Client: The target is a barnase inhibitor from Bacteroidota, possibly a single domain of it, and the binder is an antibody Fv.

Target sequence: MKKFTIKADNLTDWKSFHREFKNILGFPDYYGENMNAWIDCVDELTEDEQAVIHIENGKSMRETVPEILDAFLECSAFVNYRKIEAGENPSLLVSLGF

Starting design: VH: QVQLQESGPGLVKPSETLSLTCTVSGFSSKRFGIHWVRQAPGKGLEWLGVITHDGKTYYNTPFTSRLTISVDTSKNQFSLKLSSVTAADTAVYYCARTQMTSFVHWGQGTLVTVSS VL: EIVLTQSPDFQSVTPKEKVTITCRASQSVGNRFHWYQQKPDQSPKLLIKHATTLESGIPSRFSGSGSGTDFTLTINSLEAEDAATYYCQQTLKTPYTFGQGTKLEIK

Co-folded model of the target and the binder:
């Protein structure tokens, strides 16, 4: 299982969200910096092995960037949904920390 | 299983257009892109470009005016066209797919010879 | 463009010995750096991803080290089947670039 840790303190706007995920998860330099591109990159990341994305202090995002938190959770669920529709097992775990 | 297979004519005349197909299975071309890499006989590897799942392309600088990479998602096929070829374009051409930017999956390669 | 320079270009080595191949990047590439093995008439094969991570199915005698600009591929006890050409690659920025290759032959 692959494990990626991102600090919620570094997720302050959409620009920093995409920068942090690109750097920590290893998205290519031509990454489109949008949630469709995010879904596709994470789908690729979890192709061969399950992954967990752990947002350290992630519950704080409900106060600081609620729209970004909502998009992260929704798109994470969609990654798993696309896998199930393709006859595969869900492969992405998310954790918002404590 | 992710598989990639290059196909196309083995011989192309100078000044004409080299045209190749990469047929893929084990993944959807609607969700993943591919890269093209070539290798002249006895030489090293040269990255040519990439097409993303949404059809955007990025080419290596020397090829920006001659190279076209495209996808037909209904056929799960990618294409490469290189115009105005010379003997310097003689190479084995590979299509490849990445995971976290590492080139995990390669086709077998197809030799294209540019000769009169 | 990020230039990768491998050393040596060629090495003739005795089985069971330790082999090191180096690659230097013209600017930092972090860990967006990979090693490939290529045997004659075959496609390249991923050995080491992200500078240090051994790819699944690759023998443990292979290892990678380094970060930033200086990287090393090590074969701790060379086997006859390791005769091949080895390439480093950076994928931090397009255009992606490869080193010029290192050919290993067995004495």
């Amino acid at each position: 299982m692959k494990k990626f840790t991102i600090k919620a303190d570094n997720l302050t706007d959409w620009k920093s969200f995409h920068r942090e995920f690109k750097n920590i998860l290893g998205f290519p330099d031509y990454y489109g910096e949008n949630m469709n591109a995010w879904i596709d990159c994470v789908d690729e990341l979890t192709e061969d092995e399950q992954a967990v994305i752990h947002i350290e202090n992630g519950k704080s995002m409900r106060e600081t960037v609620p729209e970004i938190l909502d998009a992260f959770l929704e798109c994470s669920a969609f990654v798993n949904y696309r896998k199930i529709e393709a006859g595969e097992n869900p492969s992405l775990l998310v954790s918002l920390g404590f | 299983q992710v598989q990639l297979q290059e196909s196309g004519p083995g011989l192309v005349k100078p000044s004409e257009t080299l045209s190749l197909t990469c047929t893929v299975s084990g993944f959807s071309s609607k969700r993943f892109g591919i890269h093209w890499v070539r290798q002249a006989p006895g030489k090293g590897l040269e990255w040519l470009g990439v097409i993303t799942h949404d059809g955007k392309t990025y080419y290596n600088t020397p090829f920006t005016s001659r190279l076209t990479i495209s996808v037909d998602t209904s056929k799960n096929q990618f294409s490469l066209k290189l115009s105005s070829v010379t003997a310097a374009d003689t190479a084995v051409y590979y299509c490849a797919r990445t995971q976290m930017t590492s080139f995990v999956h390669w086709g077998q390669g197809t030799l294209v010879t540019v000769s009169s | 463009e990020i230039v990768l320079t491998q050393s040596p270009d060629f090495q003739s080595v005795t089985p069971k010995e330790k082999v090191t191949i180096t690659c230097r990047a013209s600017q930092s590439v972090g860990n967006r750096f990979h090693w490939y093995q290529q045997k004659p008439d075959q496609s390249p094969k991923l050995l080491i991803k992200h500078a240090t991570t051994l790819e699944s199915g690759i023998p443990s005698r292979f290892s990678g080290s380094g970060s930033g600009t200086d990287f090393t591929l090590t074969i701790n006890s060379l086997e006859a089947e390791d005769a091949a050409t080895y390439y480093c690659q950076q994928t931090l920025k397009t255009p992606y670039t490869f080193g010029q290759g290192t050919k290993l032959e067995i004495k």

How does this design sit on the target?

Consultant: All structures and outcomes here are computed from models of the interface, not measured. Numbering is sequential along each chain, and binder residues carry VH or VL.

Target Y30, in a loop, lies against VH H35, V50, T52 and Y58, while VL T94 hydrogen-bonds to neighboring target D29. CDR-H3 meets a largely acidic stretch, making polar contacts with target E44, E47 and D48 and resting VH M100 on target L45.

Client: What does VH T98→P do?

Consultant: Predicted affinity rises sharply. The threonine, in CDR-H3, hydrogen-bonds to target E44, whereas proline only grazes target Y30 and E44. A salt bridge from VH R31 to target D43 also goes, but VH M100 gains packing against target F27 and C41. Proline restricts the backbone, so it may favor a loop shape that seats the methionine better. This mutant becomes the incumbent.

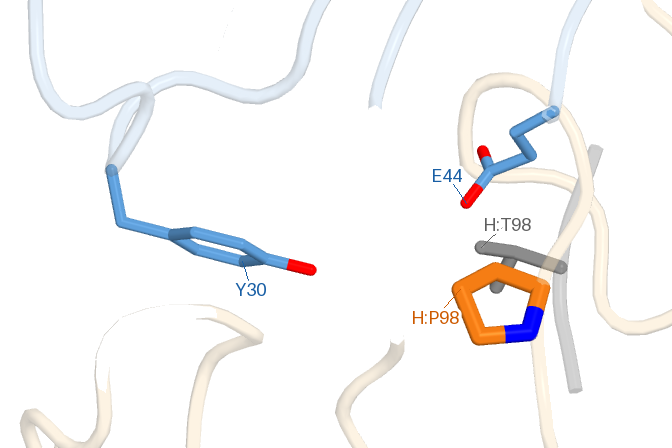
VH T98→P beside target Y30 and E44, with the old side chain gray, the new one orange and target residues blue. Here and below, any dashes link polar atoms that lie close in one sampled model; the description keeps to bonds found in a majority of the models.

Client: And VL L92→D, in CDR-L3?

Consultant: That is predicted to destabilize the complex. Either side chain makes only marginal contact with target D29, but aspartate brings a negative charge toward it. Repulsion could explain the result, as could the loss of VH M100's packing on target F27. Leucine stays.

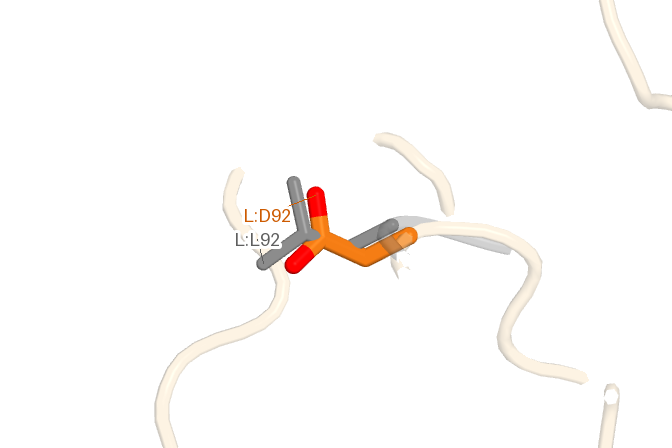
VL L92→D, with no target residue near enough to be drawn.

Client: How does VH M100→L fare?

Consultant: Predicted affinity is essentially unchanged. Like methionine, leucine lies against target F27, C41, E44 and L45, and its backbone hydrogen-bonds to E44. This largely nonpolar patch seems to accept either side chain. The incumbent keeps methionine.

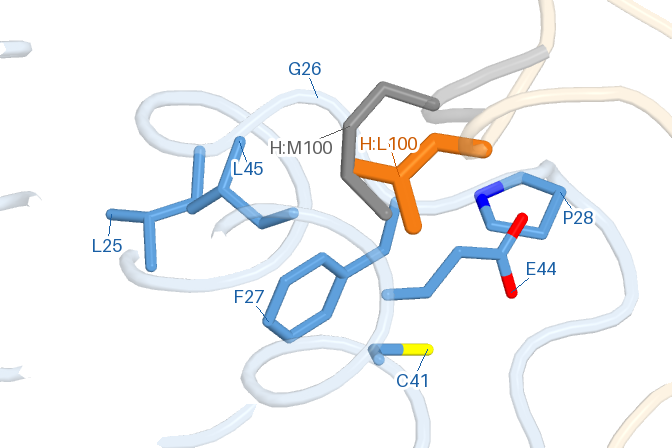
VH M100→L among target residues including F27, C41, E44 and L45.

Client: What about VH F32→W, in CDR-H1?

Consultant: The change is computed to be neutral. Phenylalanine rests on target E44, and the larger ring reaches target D43 too. Elsewhere, VH R31 regains its salt bridge to target D43 while VL K49 loses one to target D48, so gains and losses may cancel. It is not carried forward.

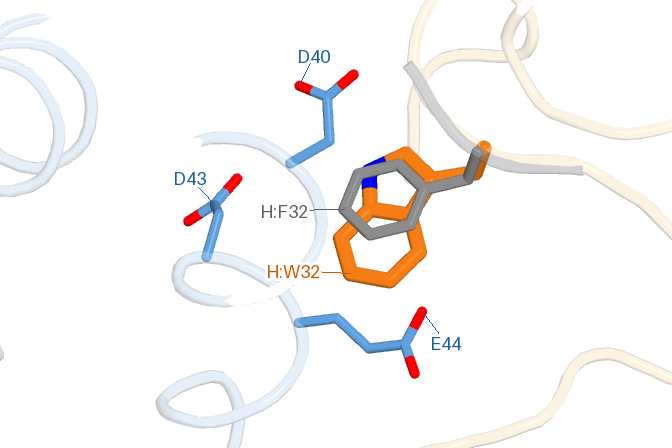
VH F32→W near target D40, D43 and E44.

Client: Suppose VH M100→L comes together with VL Y96→W?

Consultant: The pair is predicted to stabilize the complex. In CDR-L3, tyrosine only skims target P28, D29 and Y30, while tryptophan presses against P28 and Y30 and hydrogen-bonds to D29. Its broad ring and NH donor suit a loop offering both rings and an acid. VH L100 keeps methionine's contacts and adds target G26. Since leucine alone is neutral, tryptophan probably supplies the gain. Both changes enter the incumbent.

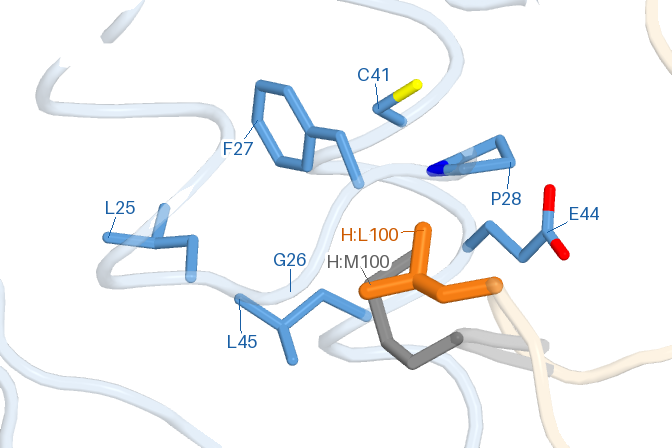
VH M100→L, one change of the pair, with target residues including G26, F27, C41, E44 and L45.

Client: What happens with VH L100→H?

Consultant: Predicted affinity falls steeply. Histidine hydrogen-bonds to the backbone of target L25, but of leucine's packing partners it keeps only target L45. Next door, VH Q99 loses its hydrogen bonds to target D48 and the backbone of E44 and L45. A polar ring apparently fits poorly where methionine and leucine both settle, and disturbs its neighbor as well. Leucine remains.

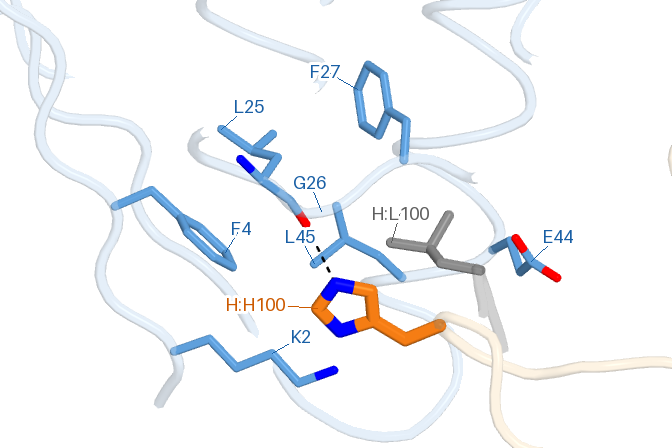
VH L100→H with target residues including L25, F27, E44 and L45.

Client: And VL L92→Y with VL K93→R?

Consultant: Together they leave predicted affinity about level. Both positions remain at the fringe of target D29, and VH L100 slips off target G26. Unlike aspartate at VL 92, these changes preserve charge, which may be why they are tolerated. Neither is kept.

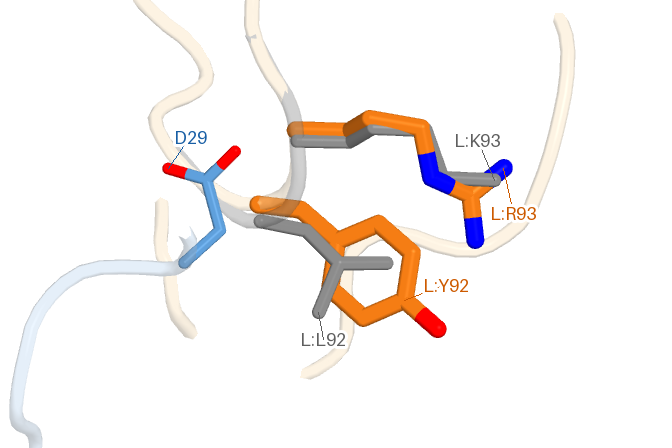
VL L92→Y and VL K93→R beside target D29.

Client: What of VL T91→V, in the same loop?

Consultant: Predicted affinity increases, making this mutant the incumbent. Valine replaces a hydroxyl with a methyl group, yet like threonine it hardly reaches target D29. The only other difference is that VH L100 loses contact with target G26, so the contacts do not explain the gain.

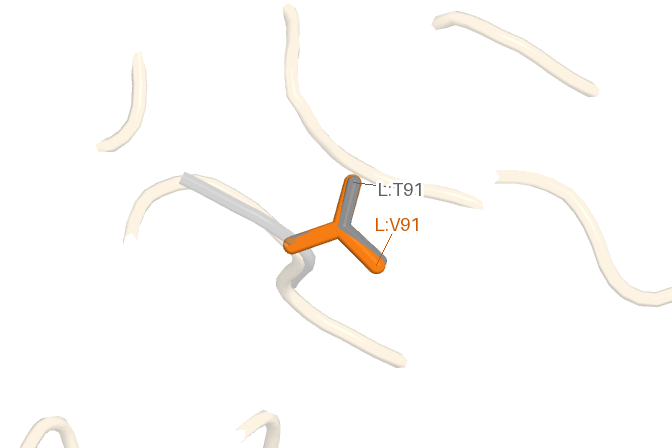
VL T91→V, with no target residue within drawing range.

Client: How do VH R31→G and VL W96→P do together?

Consultant: They are computed to be strongly unfavorable. In CDR-H1, glycine gives up arginine's packing on target D40, while in CDR-L3 proline loses tryptophan's hold on target P28, D29 and Y30. Neither new residue makes a lasting contact, and VH H35 also stops packing against target Y30. Losing the tryptophan is a plausible cause, but this mutant cannot separate the two changes. The incumbent stands.

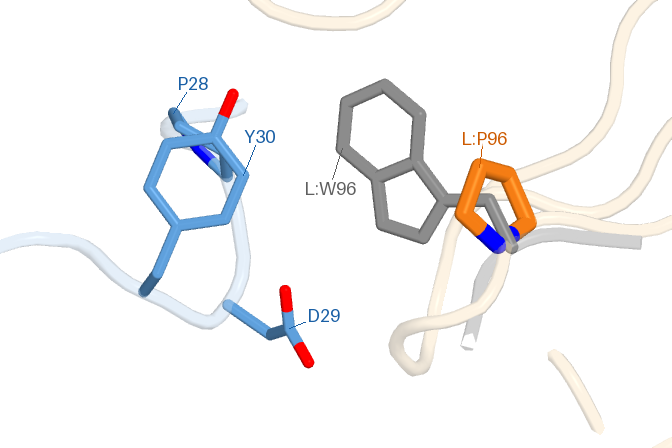
VL W96→P, one change of the pair, with target P28, D29 and Y30.

Client: What does VH Q99→N do in CDR-H3?

Consultant: Predicted affinity holds steady. The shorter amide keeps the hydrogen bonds to target D48 and the backbone of E44, and trades the one to target L45's backbone for packing. VH R31 gains salt bridges to target D43 and E88 but approaches the positive target K83. Either amide seems adequate, and glutamine stays.

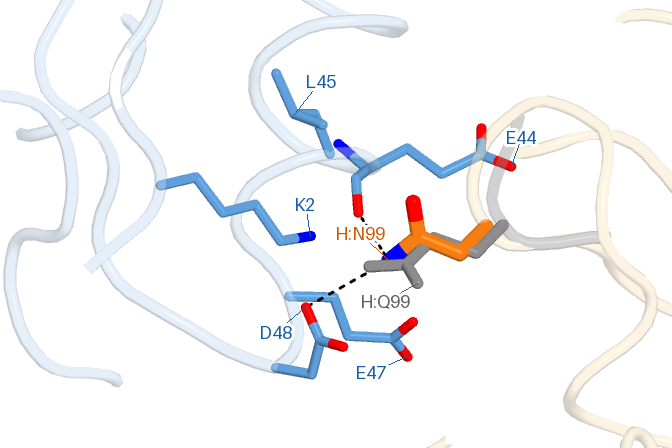
VH Q99→N with target K2, E44, L45, E47 and D48.

Client: And VH R31→S?

Consultant: It is predicted neither to stabilize nor to destabilize the complex. Arginine lies against target D40, close to the like charge of target R82. Serine keeps the D40 contact, adds a hydrogen bond to it and removes that charge pairing. The long, positive side chain thus looks dispensable, though the incumbent retains it.

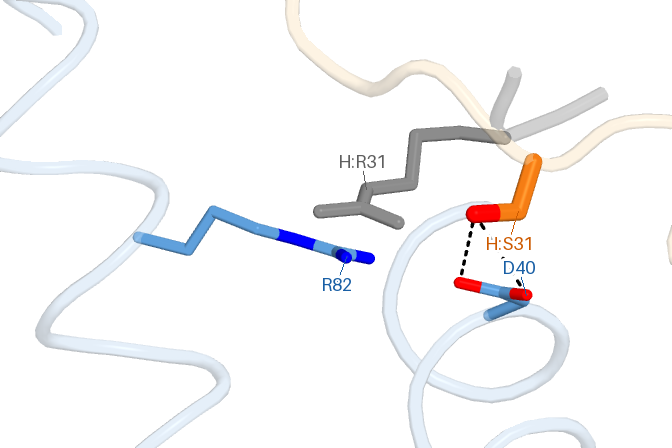
VH R31→S near target D40 and R82.

Client: What about VL E55→Q, in CDR-L2?

Consultant: There is no appreciable shift in predicted affinity. Neither residue has a stable contact with the target, so the charge removed is probably too distant to matter. Glutamate stays.

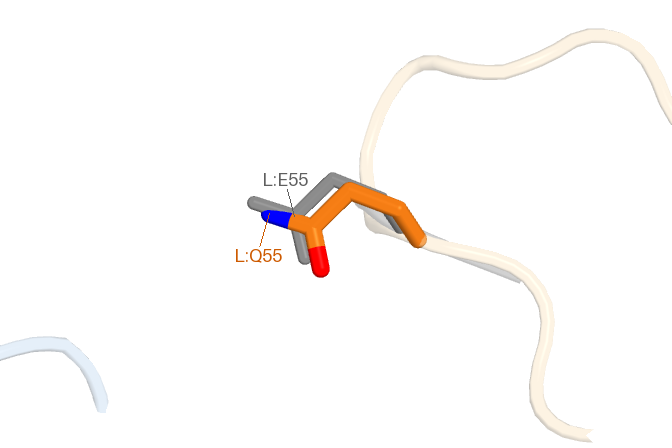
VL E55→Q, with no target residue close enough to show.

Client: How does VH F32→Y compare?

Consultant: It is computed to be neutral. The ring still rests on target E44, and the new hydroxyl hydrogen-bonds to target D43. That bond may only repay the cost of displacing water. Phenylalanine is retained.

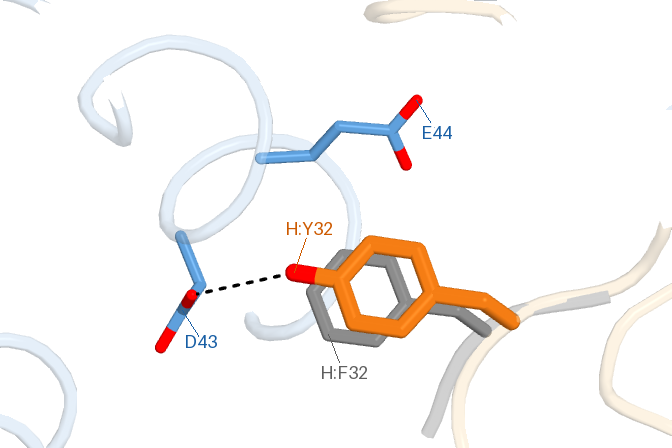
VH F32→Y beside target D43 and E44.

Client: And VH Y58→H combined with VH Q99→N?

Consultant: Predicted affinity stays about the same. In CDR-H2, histidine lies against target Y30 as tyrosine does, suggesting that a smaller ring suffices. Asparagine again bonds to target D48 and the backbone of E44, but not to L45. Neither change is adopted.

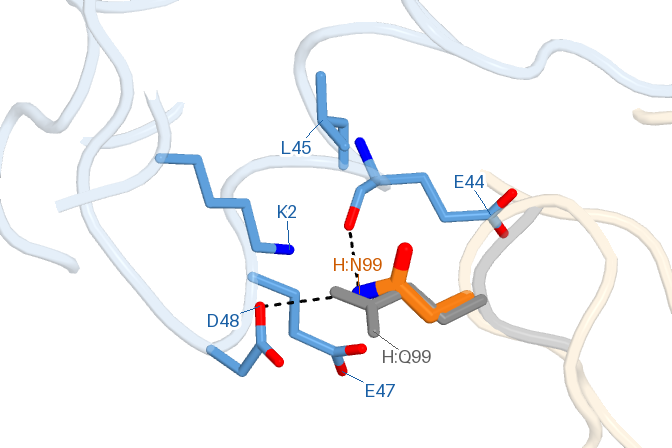
VH Q99→N, one change of the pair, with target K2, E44, L45, E47 and D48.

Client: What does VL W96→Y do?

Consultant: Predicted affinity decreases. Tryptophan's packing on target P28 and Y30 and its hydrogen bond to D29 give way to glancing contacts. VL T94 regains packing on target Y30, but this and other gains apparently cannot compensate. Made alone, the change isolates tryptophan's contribution, and tryptophan stays.

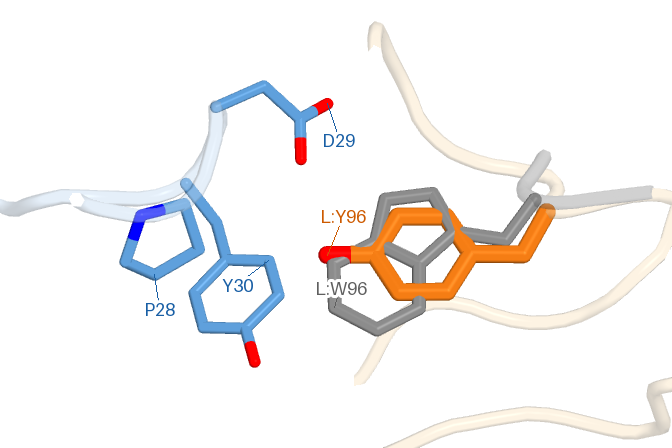
VL W96→Y with target P28, D29 and Y30.

Client: Which design ranks best overall?

Consultant: The one carrying VH T98→P, VH M100→L, VL T91→V and VL Y96→W, whose predicted affinity is far above the starting design's.

Its sequence: VH: QVQLQESGPGLVKPSETLSLTCTVSGFSSKRFGIHWVRQAPGKGLEWLGVITHDGKTYYNTPFTSRLTISVDTSKNQFSLKLSSVTAADTAVYYCARPQLTSFVHWGQGTLVTVSS VL: EIVLTQSPDFQSVTPKEKVTITCRASQSVGNRFHWYQQKPDQSPKLLIKHATTLESGIPSRFSGSGSGTDFTLTINSLEAEDAATYYCQQVLKTPWTFGQGTKLEIK

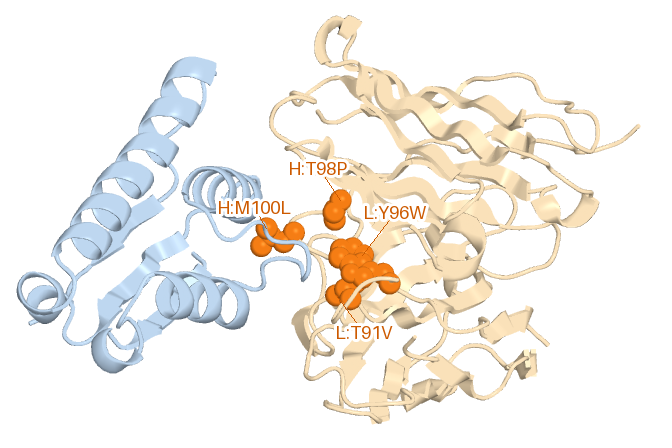
The whole final complex, with the target pale blue, the binder pale orange and side chains that differ from the start as orange spheres.

Client: So what does this target want from a binder?

Consultant: The predictions favor close packing at two sites. At target P28, D29 and Y30, they favor tryptophan at VL 96, alongside VL T94's hydrogen bonds and the VH residues surrounding the tyrosine. At target F27, C41 and L45, they favor leucine or methionine at VH 100, with proline at VH 98, while either amide at VH 99 can bond to target E44 and D48. Valine is preferred to threonine at VL 91, for unclear reasons.

VH 31, 32 and 58 tolerate some variation, and extra hydrogen bonds from CDR-H1 bring no predicted gain. The predictions argue against histidine at VH 100, aspartate at VL 92, tyrosine at VL 96, and glycine at VH 31 paired with proline at VL 96.